A binder for this site on a eukaryotic adenylate kinase has to satisfy two kinds of surface at once: a helical stretch rich in nonpolar side chains, and a neighbouring region crowded with charged ones. All structures and outcomes here are computed, with binding judged from predicted interfaces and not from measurement.

Target sequence: MAGSSGSASLEDVPSIHLMTELLRRMKCASKPDKHLILIGPPGSGKGTQSPIIKDEYCLCHLATGDMLRAAVAAKTPLGVKAKEAMDRVFIYLFYTLPHTVLYCMLPCFLLISFYFQGELVSDDLVVGIIDEAVKKPSCQKGFILDGFPRTVVQAQKLDEMLEKQGAKIDKVLNFSIDDSILEERITGRWIHPSSGRSYHTKFAPPKVAGIDDVTGEPLIQRKDDTTAVLKSRLEAFHKQTKPVIDYYSKKKIVADLQAEKSPKEVTEEIQKVLSS

Starting design, a 93-residue minibinder of three helices: MTPEQKQKESELKRLFDKFTAILKGIAEGKLKHSPEVLAKLVDISHKMERLFMIFISLLYTDDFEEEKKLLKEFNEVAKQLNEDIEKVLKEVS

Backbone model:
Amino acid sequence: MAGSSGSASLEDVPSIHLMTELLRRMKCASKPDKHLILIGPPGSGKGTQSPIIKDEYCLCHLATGDMLRAAVAAKTPLGVKAKEAMDRVFIYLFYTLPHTVLYCMLPCFLLISFYFQGELVSDDLVVGIIDEAVKKPSCQKGFILDGFPRTVVQAQKLDEMLEKQGAKIDKVLNFSIDDSILEERITGRWIHPSSGRSYHTKFAPPKVAGIDDVTGEPLIQRKDDTTAVLKSRLEAFHKQTKPVIDYYSKKKIVADLQAEKSPKEVTEEIQKVLSS
Amino acid sequence: MTPEQKQKESELKRLFDKFTAILKGIAEGKLKHSPEVLAKLVDISHKMERLFMIFISLLYTDDFEEEKKLLKEFNEVAKQLNEDIEKVLKEVS
Repeated sequence: MAGSSGSASLEDVPSIHLMTELLRRMKCASKPDKHLILIGPPGSGKGTQSPIIKDEYCLCHLATGDMLRAAVAAKTPLGVKAKEAMDRVFIYLFYTLPHTVLYCMLPCFLLISFYFQGELVSDDLVVGIIDEAVKKPSCQKGFILDGFPRTVVQAQKLDEMLEKQGAKIDKVLNFSIDDSILEERITGRWIHPSSGRSYHTKFAPPKVAGIDDVTGEPLIQRKDDTTAVLKSRLEAFHKQTKPVIDYYSKKKIVADLQAEKSPKEVTEEIQKVLSS
Repeated sequence: MTPEQKQKESELKRLFDKFTAILKGIAEGKLKHSPEVLAKLVDISHKMERLFMIFISLLYTDDFEEEKKLLKEFNEVAKQLNEDIEKVLKEVS
């Protein structure tokens, strides 16, 4: 219960709200630091568990894809590489076009050129973004890394960066689930388009097959939830993550979670793993 | 990368190369230009950047629903961009 810091008198805040916030802060101060990596395929329940872990251990959630997109959008790499890129094609344009036109087009040209030269999204850039983020006060008790590392080289550089700060990855939570179970979860899913209510042919069937319980309107199955599409994406996921899991398994910090279980059961497994 | 991501990368490259070729032609004096053409090239560069950011998002998303939305958006922007590039190419030729 955090209000606006500058607008409310403490005398006007109900005592139960003040005590609740104080207890929350005392809880966070007593928590051990945790540096976690979450690995799991889409639909494995990773997104359900992440907020629970974050709140329990007062961690920041580092969605590295979002962070990288923000850094590219802010054109952070351009400040380091702008001069190097200008010599290739763009220098002729500098002398032939009005400078105002050139400045409008320059960021696009540099970003895309850097990408195709293999220079825009380097492992050192991504690790540097993570390094900067973990220094924020919200990450003081640790973090949850999501979507990174995706290669063994990235994992090694992450470990090196953390070691310089006297830290390490404490656990890698691997949300393990048979592809067949995940395929059944997604391909059996039916949605009422206007309300967003979802049903499952096996686990949460509608009262009348194909019909929304509330409105009586037809349910649909999304065409992109086909078995073939899902299998292709799961194969890519497993190929990418297996070497990373193997790397951390040699360090004996991987915890394999049975993600087919109910969300509450998975939460209990996570609590056992992290309390040890 | 997935095969679909590789296909989008190739499409981005093709569009970028066309855009670069127009700029090079103008710089070498082989293609004519006007303030109206230059304004259209700036608009094209902004769409190209938007397309690139959608592609970057595709590379780093692990949510199937987000991926579907990004692919749809990529195709829409790429189509508009191709049309704009072809129109400008006719104007400067």

Each round makes substitutions in the parent, the best binder design so far, and is compared with it.

## Round 1: Y60E

Y60E gives a poorer predicted binder. The tyrosine in helix 2 lies against the target's G65, L68 and V121, with a backbone hydrogen bond to R150. Glutamate only grazes target A63, T64 and G65, and the binder shifts. A charged group probably cannot replace the ring on this largely nonpolar surface.

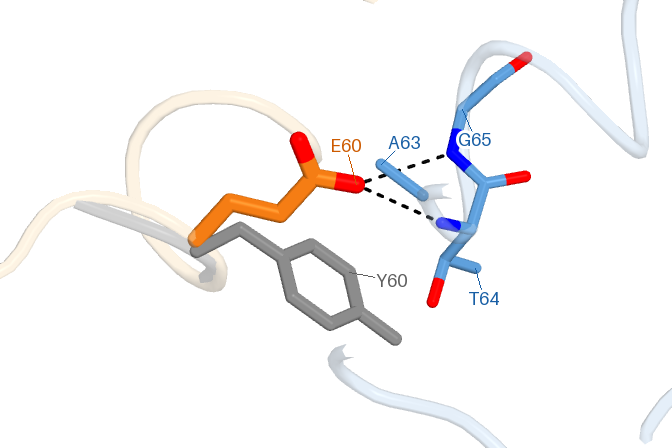
Y60E near target A63, T64 and G65, with the old binder overlaid on the new pose (old side chain gray, new orange, target blue). Dashes in these pictures mark polar contacts in a single prediction; the discussion ignores those that don't recur across predictions.

## Round 2: T2I/A27L/F52D

T2I/A27L/F52D brings a large predicted loss, and the binder cannot be placed reliably. In the parent, T2 skims target A236, A27 meets Y92 and T96, and F52 sits among L111, I112, Y115 and L120. Aspartate in that hydrophobic cluster is a likely cause, though its effect is not isolated.

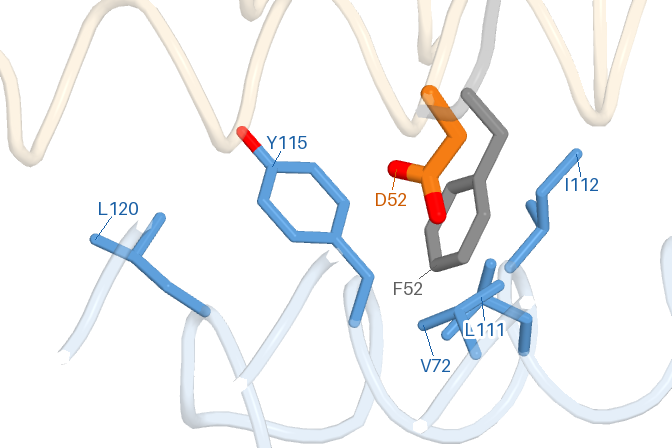
F52D with target V72, L111, I112, Y115 and L120.

## Round 3: D43N

D43N leaves the modelled interface about level. Neither the acid nor the amide keeps a contact with the target from this spot in helix 2. The starting design remains the parent.

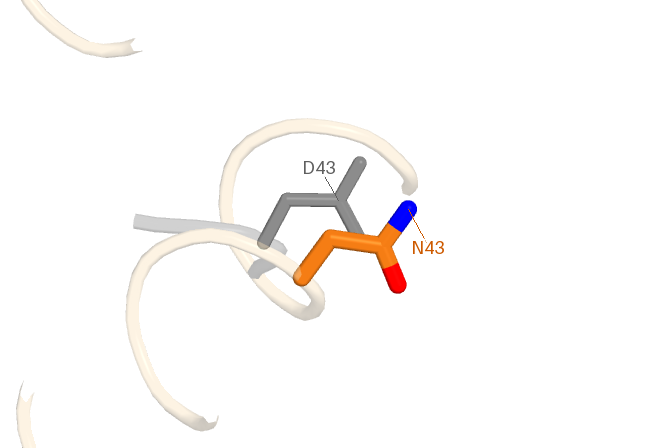
D43N, with no target residue close enough to draw.

## Round 4: V42Y/S45H/L71M

With V42Y/S45H/L71M the modelled interface deteriorates, and the pose becomes uncertain. The parent's V42 rests on target V101 and C104, and its S45 on M105 and C108, while L71 makes no lasting contact. Two rings may crowd the space that these small side chains occupy.

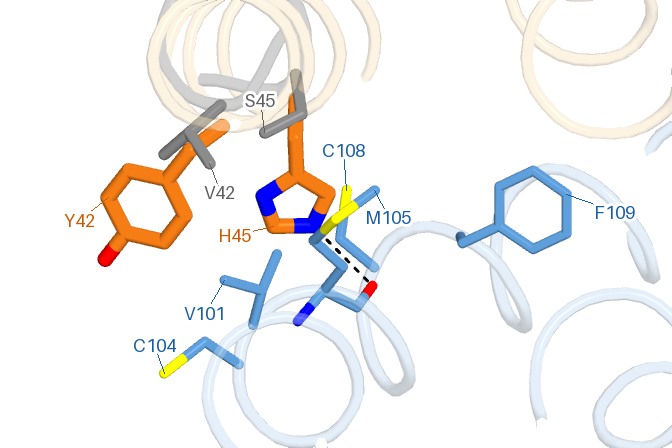
V42Y and S45H with target V101, C104, M105, C108 and F109.

## Round 5: K68I

K68I yields a far better predicted binder. The lysine in helix 3 pairs with target D225 but also lies near the like-charged R189. Isoleucine instead nestles against target T226 and V229, and the binder's L71 now reaches V229 too. Nonpolar contact and relief of repulsion apparently outweigh the lost salt bridges, which include binder D62 to target K46. This design becomes the parent.

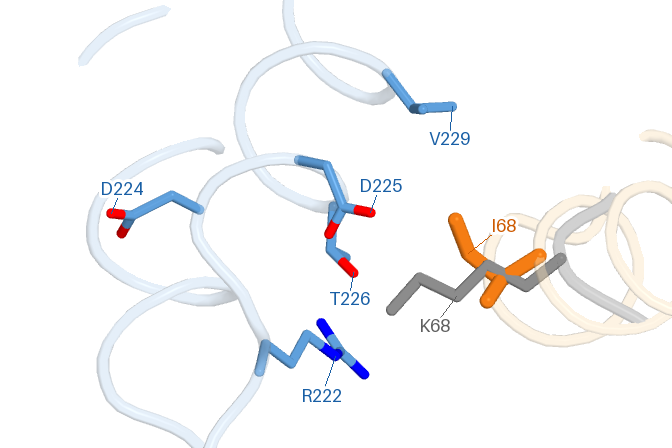
K68I with target R222, D224, D225, T226 and V229.

## Round 6: D43N

On the new parent, D43N makes no appreciable predicted difference. The position still does not engage the target, and the substitution is not kept.

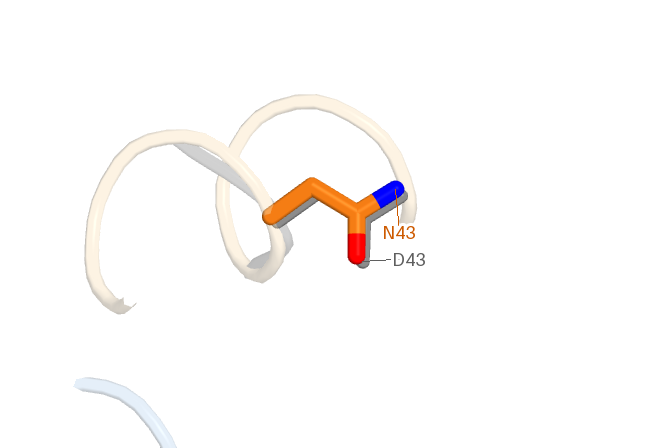
D43N, again with no target residue within drawing range.

## Round 7: E9P/E65L/L71A

E9P/E65L/L71A causes a large predicted loss. Proline gives up E9's hydrogen bond to target Y115 and may distort helix 1. Leucine at 65 touches target I186 and R189 but cannot keep the salt bridge to R222, and alanine at 71 falls short of V229. Any of these could contribute.

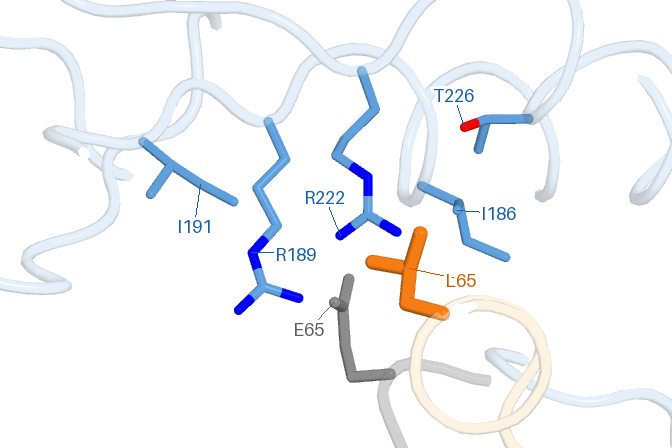
E65L with target I186, R189, I191, R222 and T226.

## Round 8: F16Y/H46T/F52I

F16Y/H46T/F52I is a poorer predicted binder. Tyrosine at 16 keeps target F109 and I112 and exchanges S113 for C108, while threonine loses H46's faint contact with C104. Isoleucine at 52 no longer reaches target L120, so it may underfill the cluster, but the three effects cannot be separated.

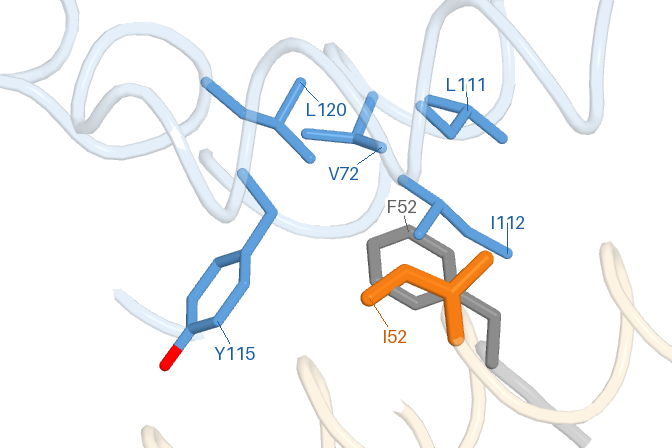
F52I with target V72, L111, I112, Y115 and L120.

## Round 9: H33Y

With H33Y the modelled interface is essentially unchanged in quality. The loop histidine has no regular partner, whereas tyrosine hydrogen-bonds to the backbone of target T96 and leans on L97. Binder L59 meanwhile loses target Y115, which may offset the new contacts. The parent stays.

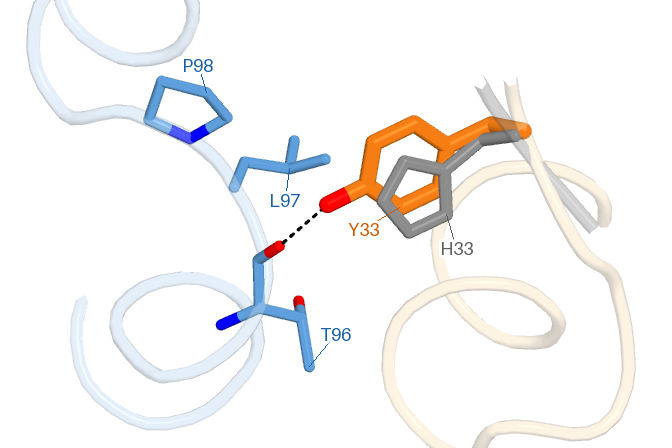
H33Y with target T96, L97 and P98.

## Round 10: E9W

E9W makes the modelled interface deteriorate sharply, leaving no dependable pose. Glutamate in helix 1 lies along target Y115 and F116 and hydrogen-bonds to the former. Tryptophan might seem suited to aromatic neighbours, but it is probably too bulky here and cannot accept that bond.

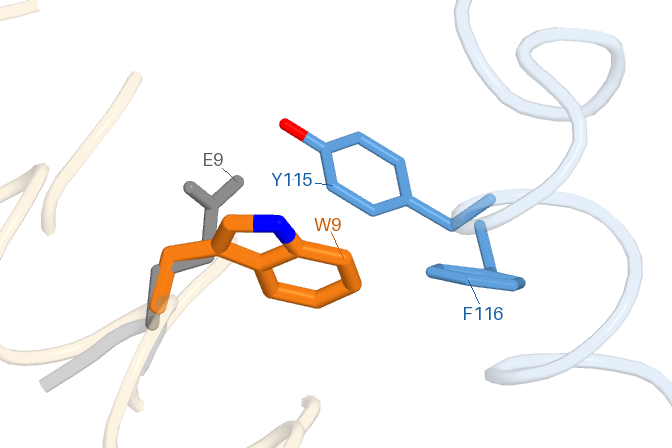
E9W with target Y115 and F116.

## Round 11: I68F

I68F produces a far poorer predicted binder. The ring leaves isoleucine's partners, target T226 and V229, for R222 and D225, and binder E65 loses its salt bridge to R222. Shape seems to matter here as well as hydrophobicity.

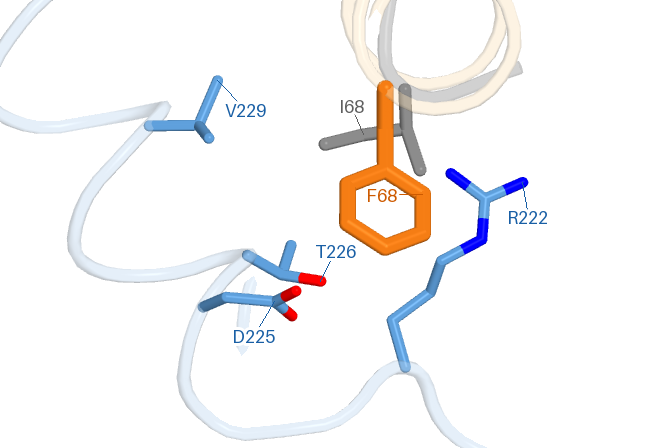
I68F with target R222, D225, T226 and V229.

## Round 12: E4L/S57D/L59I

E4L/S57D/L59I results in a predicted loss. Aspartate turns a glancing contact with target R69 into a salt bridge. However, leucine at 4 drops the hydrogen bond to target S232 and loosens from V229, and isoleucine at 59 only brushes Y115 and R150, without L59's backbone hydrogen bond. The new ion pair apparently does not compensate.

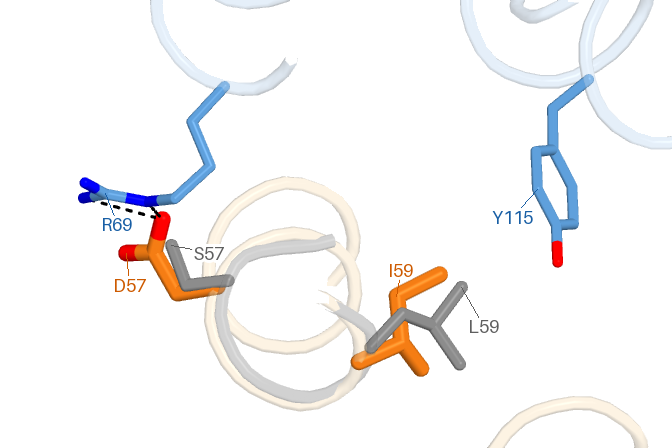
L59I and S57D with target R69 and Y115.

## Round 13: F19W/H33Y/E67Y

With F19W/H33Y/E67Y the modelled interface improves. F19 touches target M105, and the broader tryptophan also covers C108 and F109. Tyrosine at 67 trades a salt bridge with target R233 for contact with both R233 and V229. Y33 again bonds to the backbone of target T96, and binder D62 regains K46. Since H33Y alone is neutral, the gain probably involves one or both of the other rings. All three substitutions pass into the new parent.

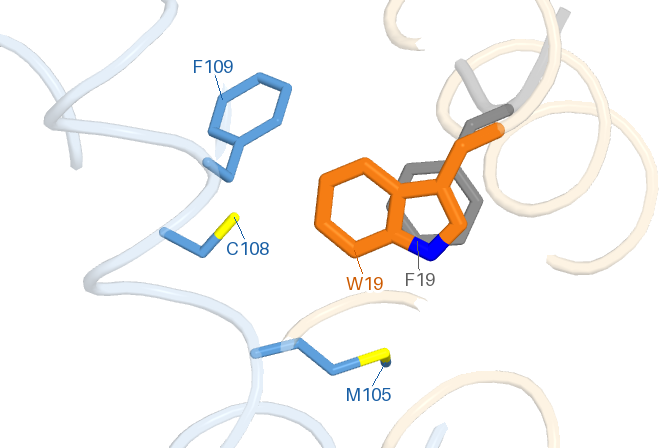
F19W with target M105, C108 and F109.

## Round 14: Y60I

Y60I leads to a predicted loss. Isoleucine keeps target G65 and picks up R69, but misses the tyrosine's contacts with L68 and R150. Since both an acid and an aliphatic side chain fall short, the ring's reach and flat face are probably what count.

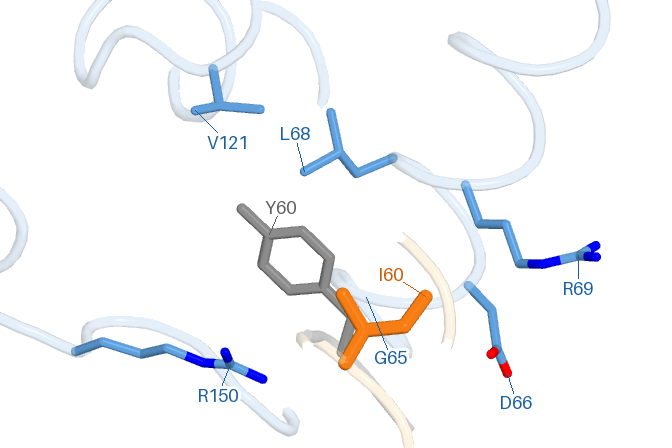
Y60I with target G65, D66, L68, R69, V121 and R150.

## Round 15: E9K/E49N/D62L

E9K/E49N/D62L is a much poorer predicted binder. Lysine stays against target Y115 and F116 but lacks the hydrogen bond. Asparagine keeps target C108 without the salt bridge to K75, and leucine exchanges the K46 salt bridge for contact with D146 and G147. Three acids vanish together, so none can be singled out.

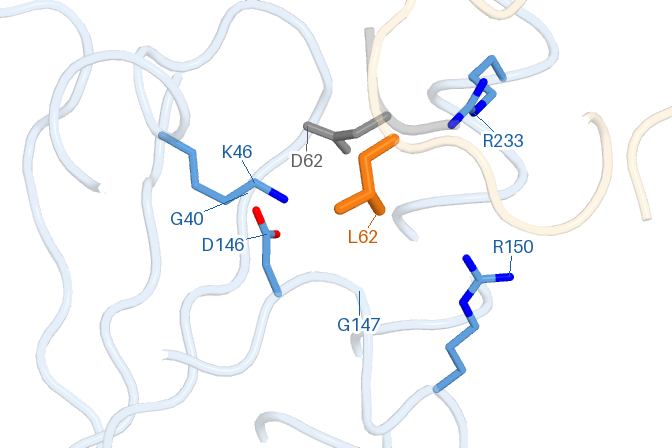
D62L with target G40, K46, D146, G147, R150 and R233.

## Round 16: E4D/E49Q/Y67L

The modelled interface deteriorates greatly with E4D/E49Q/Y67L, and no trustworthy pose emerges. In the parent, E4 and Y67 both meet target V229, Y67 also lies on R233, and E49 pairs with K75. Shortening two side chains and neutralizing the third could weaken all these contacts, but their shares are unknown.

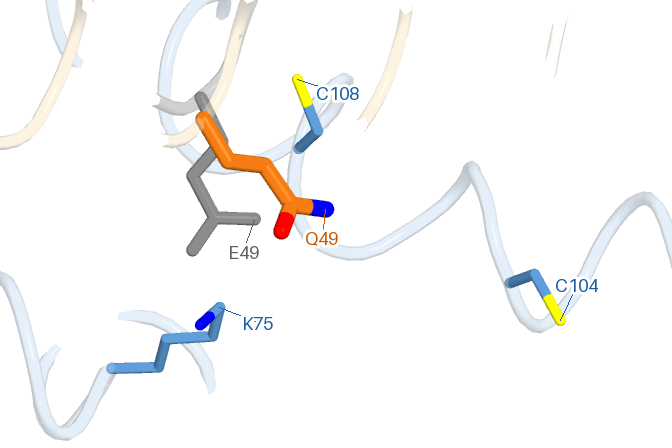
E49Q, with the variant overlaid on the earlier design's pose, beside target K75, C104 and C108.

## Round 17: A27E

A27E brings neither a predicted gain nor a loss. Alanine sits against target Y92, L93 and T96. Glutamate swaps Y92 for F94 and hydrogen-bonds to T96 and the backbone of Y95 and T96. The contacts do not explain why this fails to help, and the substitution is not kept.

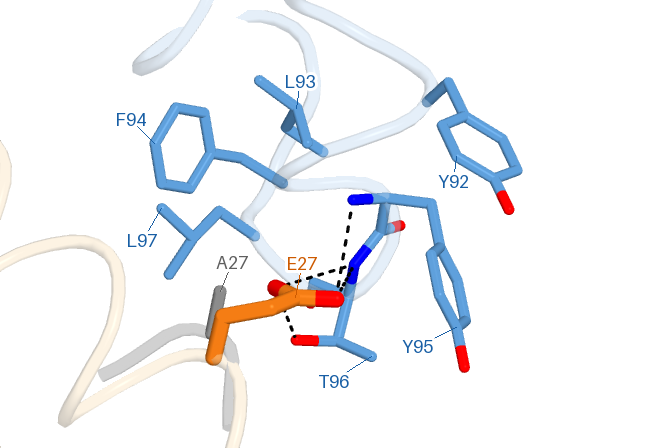
A27E with target Y92, L93, F94, Y95, T96 and L97.

## What the predictions favor

The best design is that of round 13, carrying F19W/H33Y/E67Y/K68I. It is a far better predicted binder than the start, with a confidently modelled interface.

Final sequence: MTPEQKQKESELKRLFDKWTAILKGIAEGKLKYSPEVLAKLVDISHKMERLFMIFISLLYTDDFEEYIKLLKEFNEVAKQLNEDIEKVLKEVS

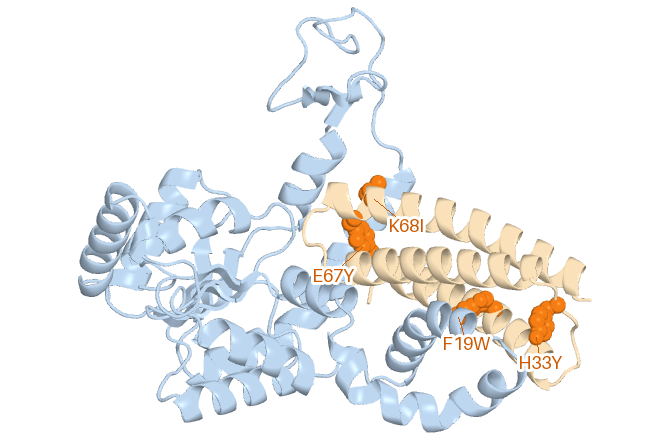
The final complex, with the target pale blue, the binder pale orange and side chains that differ from the start as orange spheres.

The predictions favor covering the target's nonpolar helix from M105 to F116 with aromatic side chains at binder positions 16, 19 and 52, and keeping small ones at 42 and 45, although this evidence comes from combined substitutions. Single substitutions give firmer support to glutamate at 9 beside target Y115, tyrosine at 60 against G65, L68 and R150, and isoleucine at 68 against T226 and V229, where neither lysine nor phenylalanine does as well.

The best design also lays Y67 across target V229 and R233, and its acids E49, D62 and E65 meet target K75, K46 and R189/R222 respectively. Variants that replace these acids all fare worse in prediction, though always alongside other changes. The models argue against charge at 52 or 60 and oversized rings at 9 or 68. Position 43 tolerates an amide, and extra hydrogen bonds from 27 or 33 bring no predicted gain by themselves.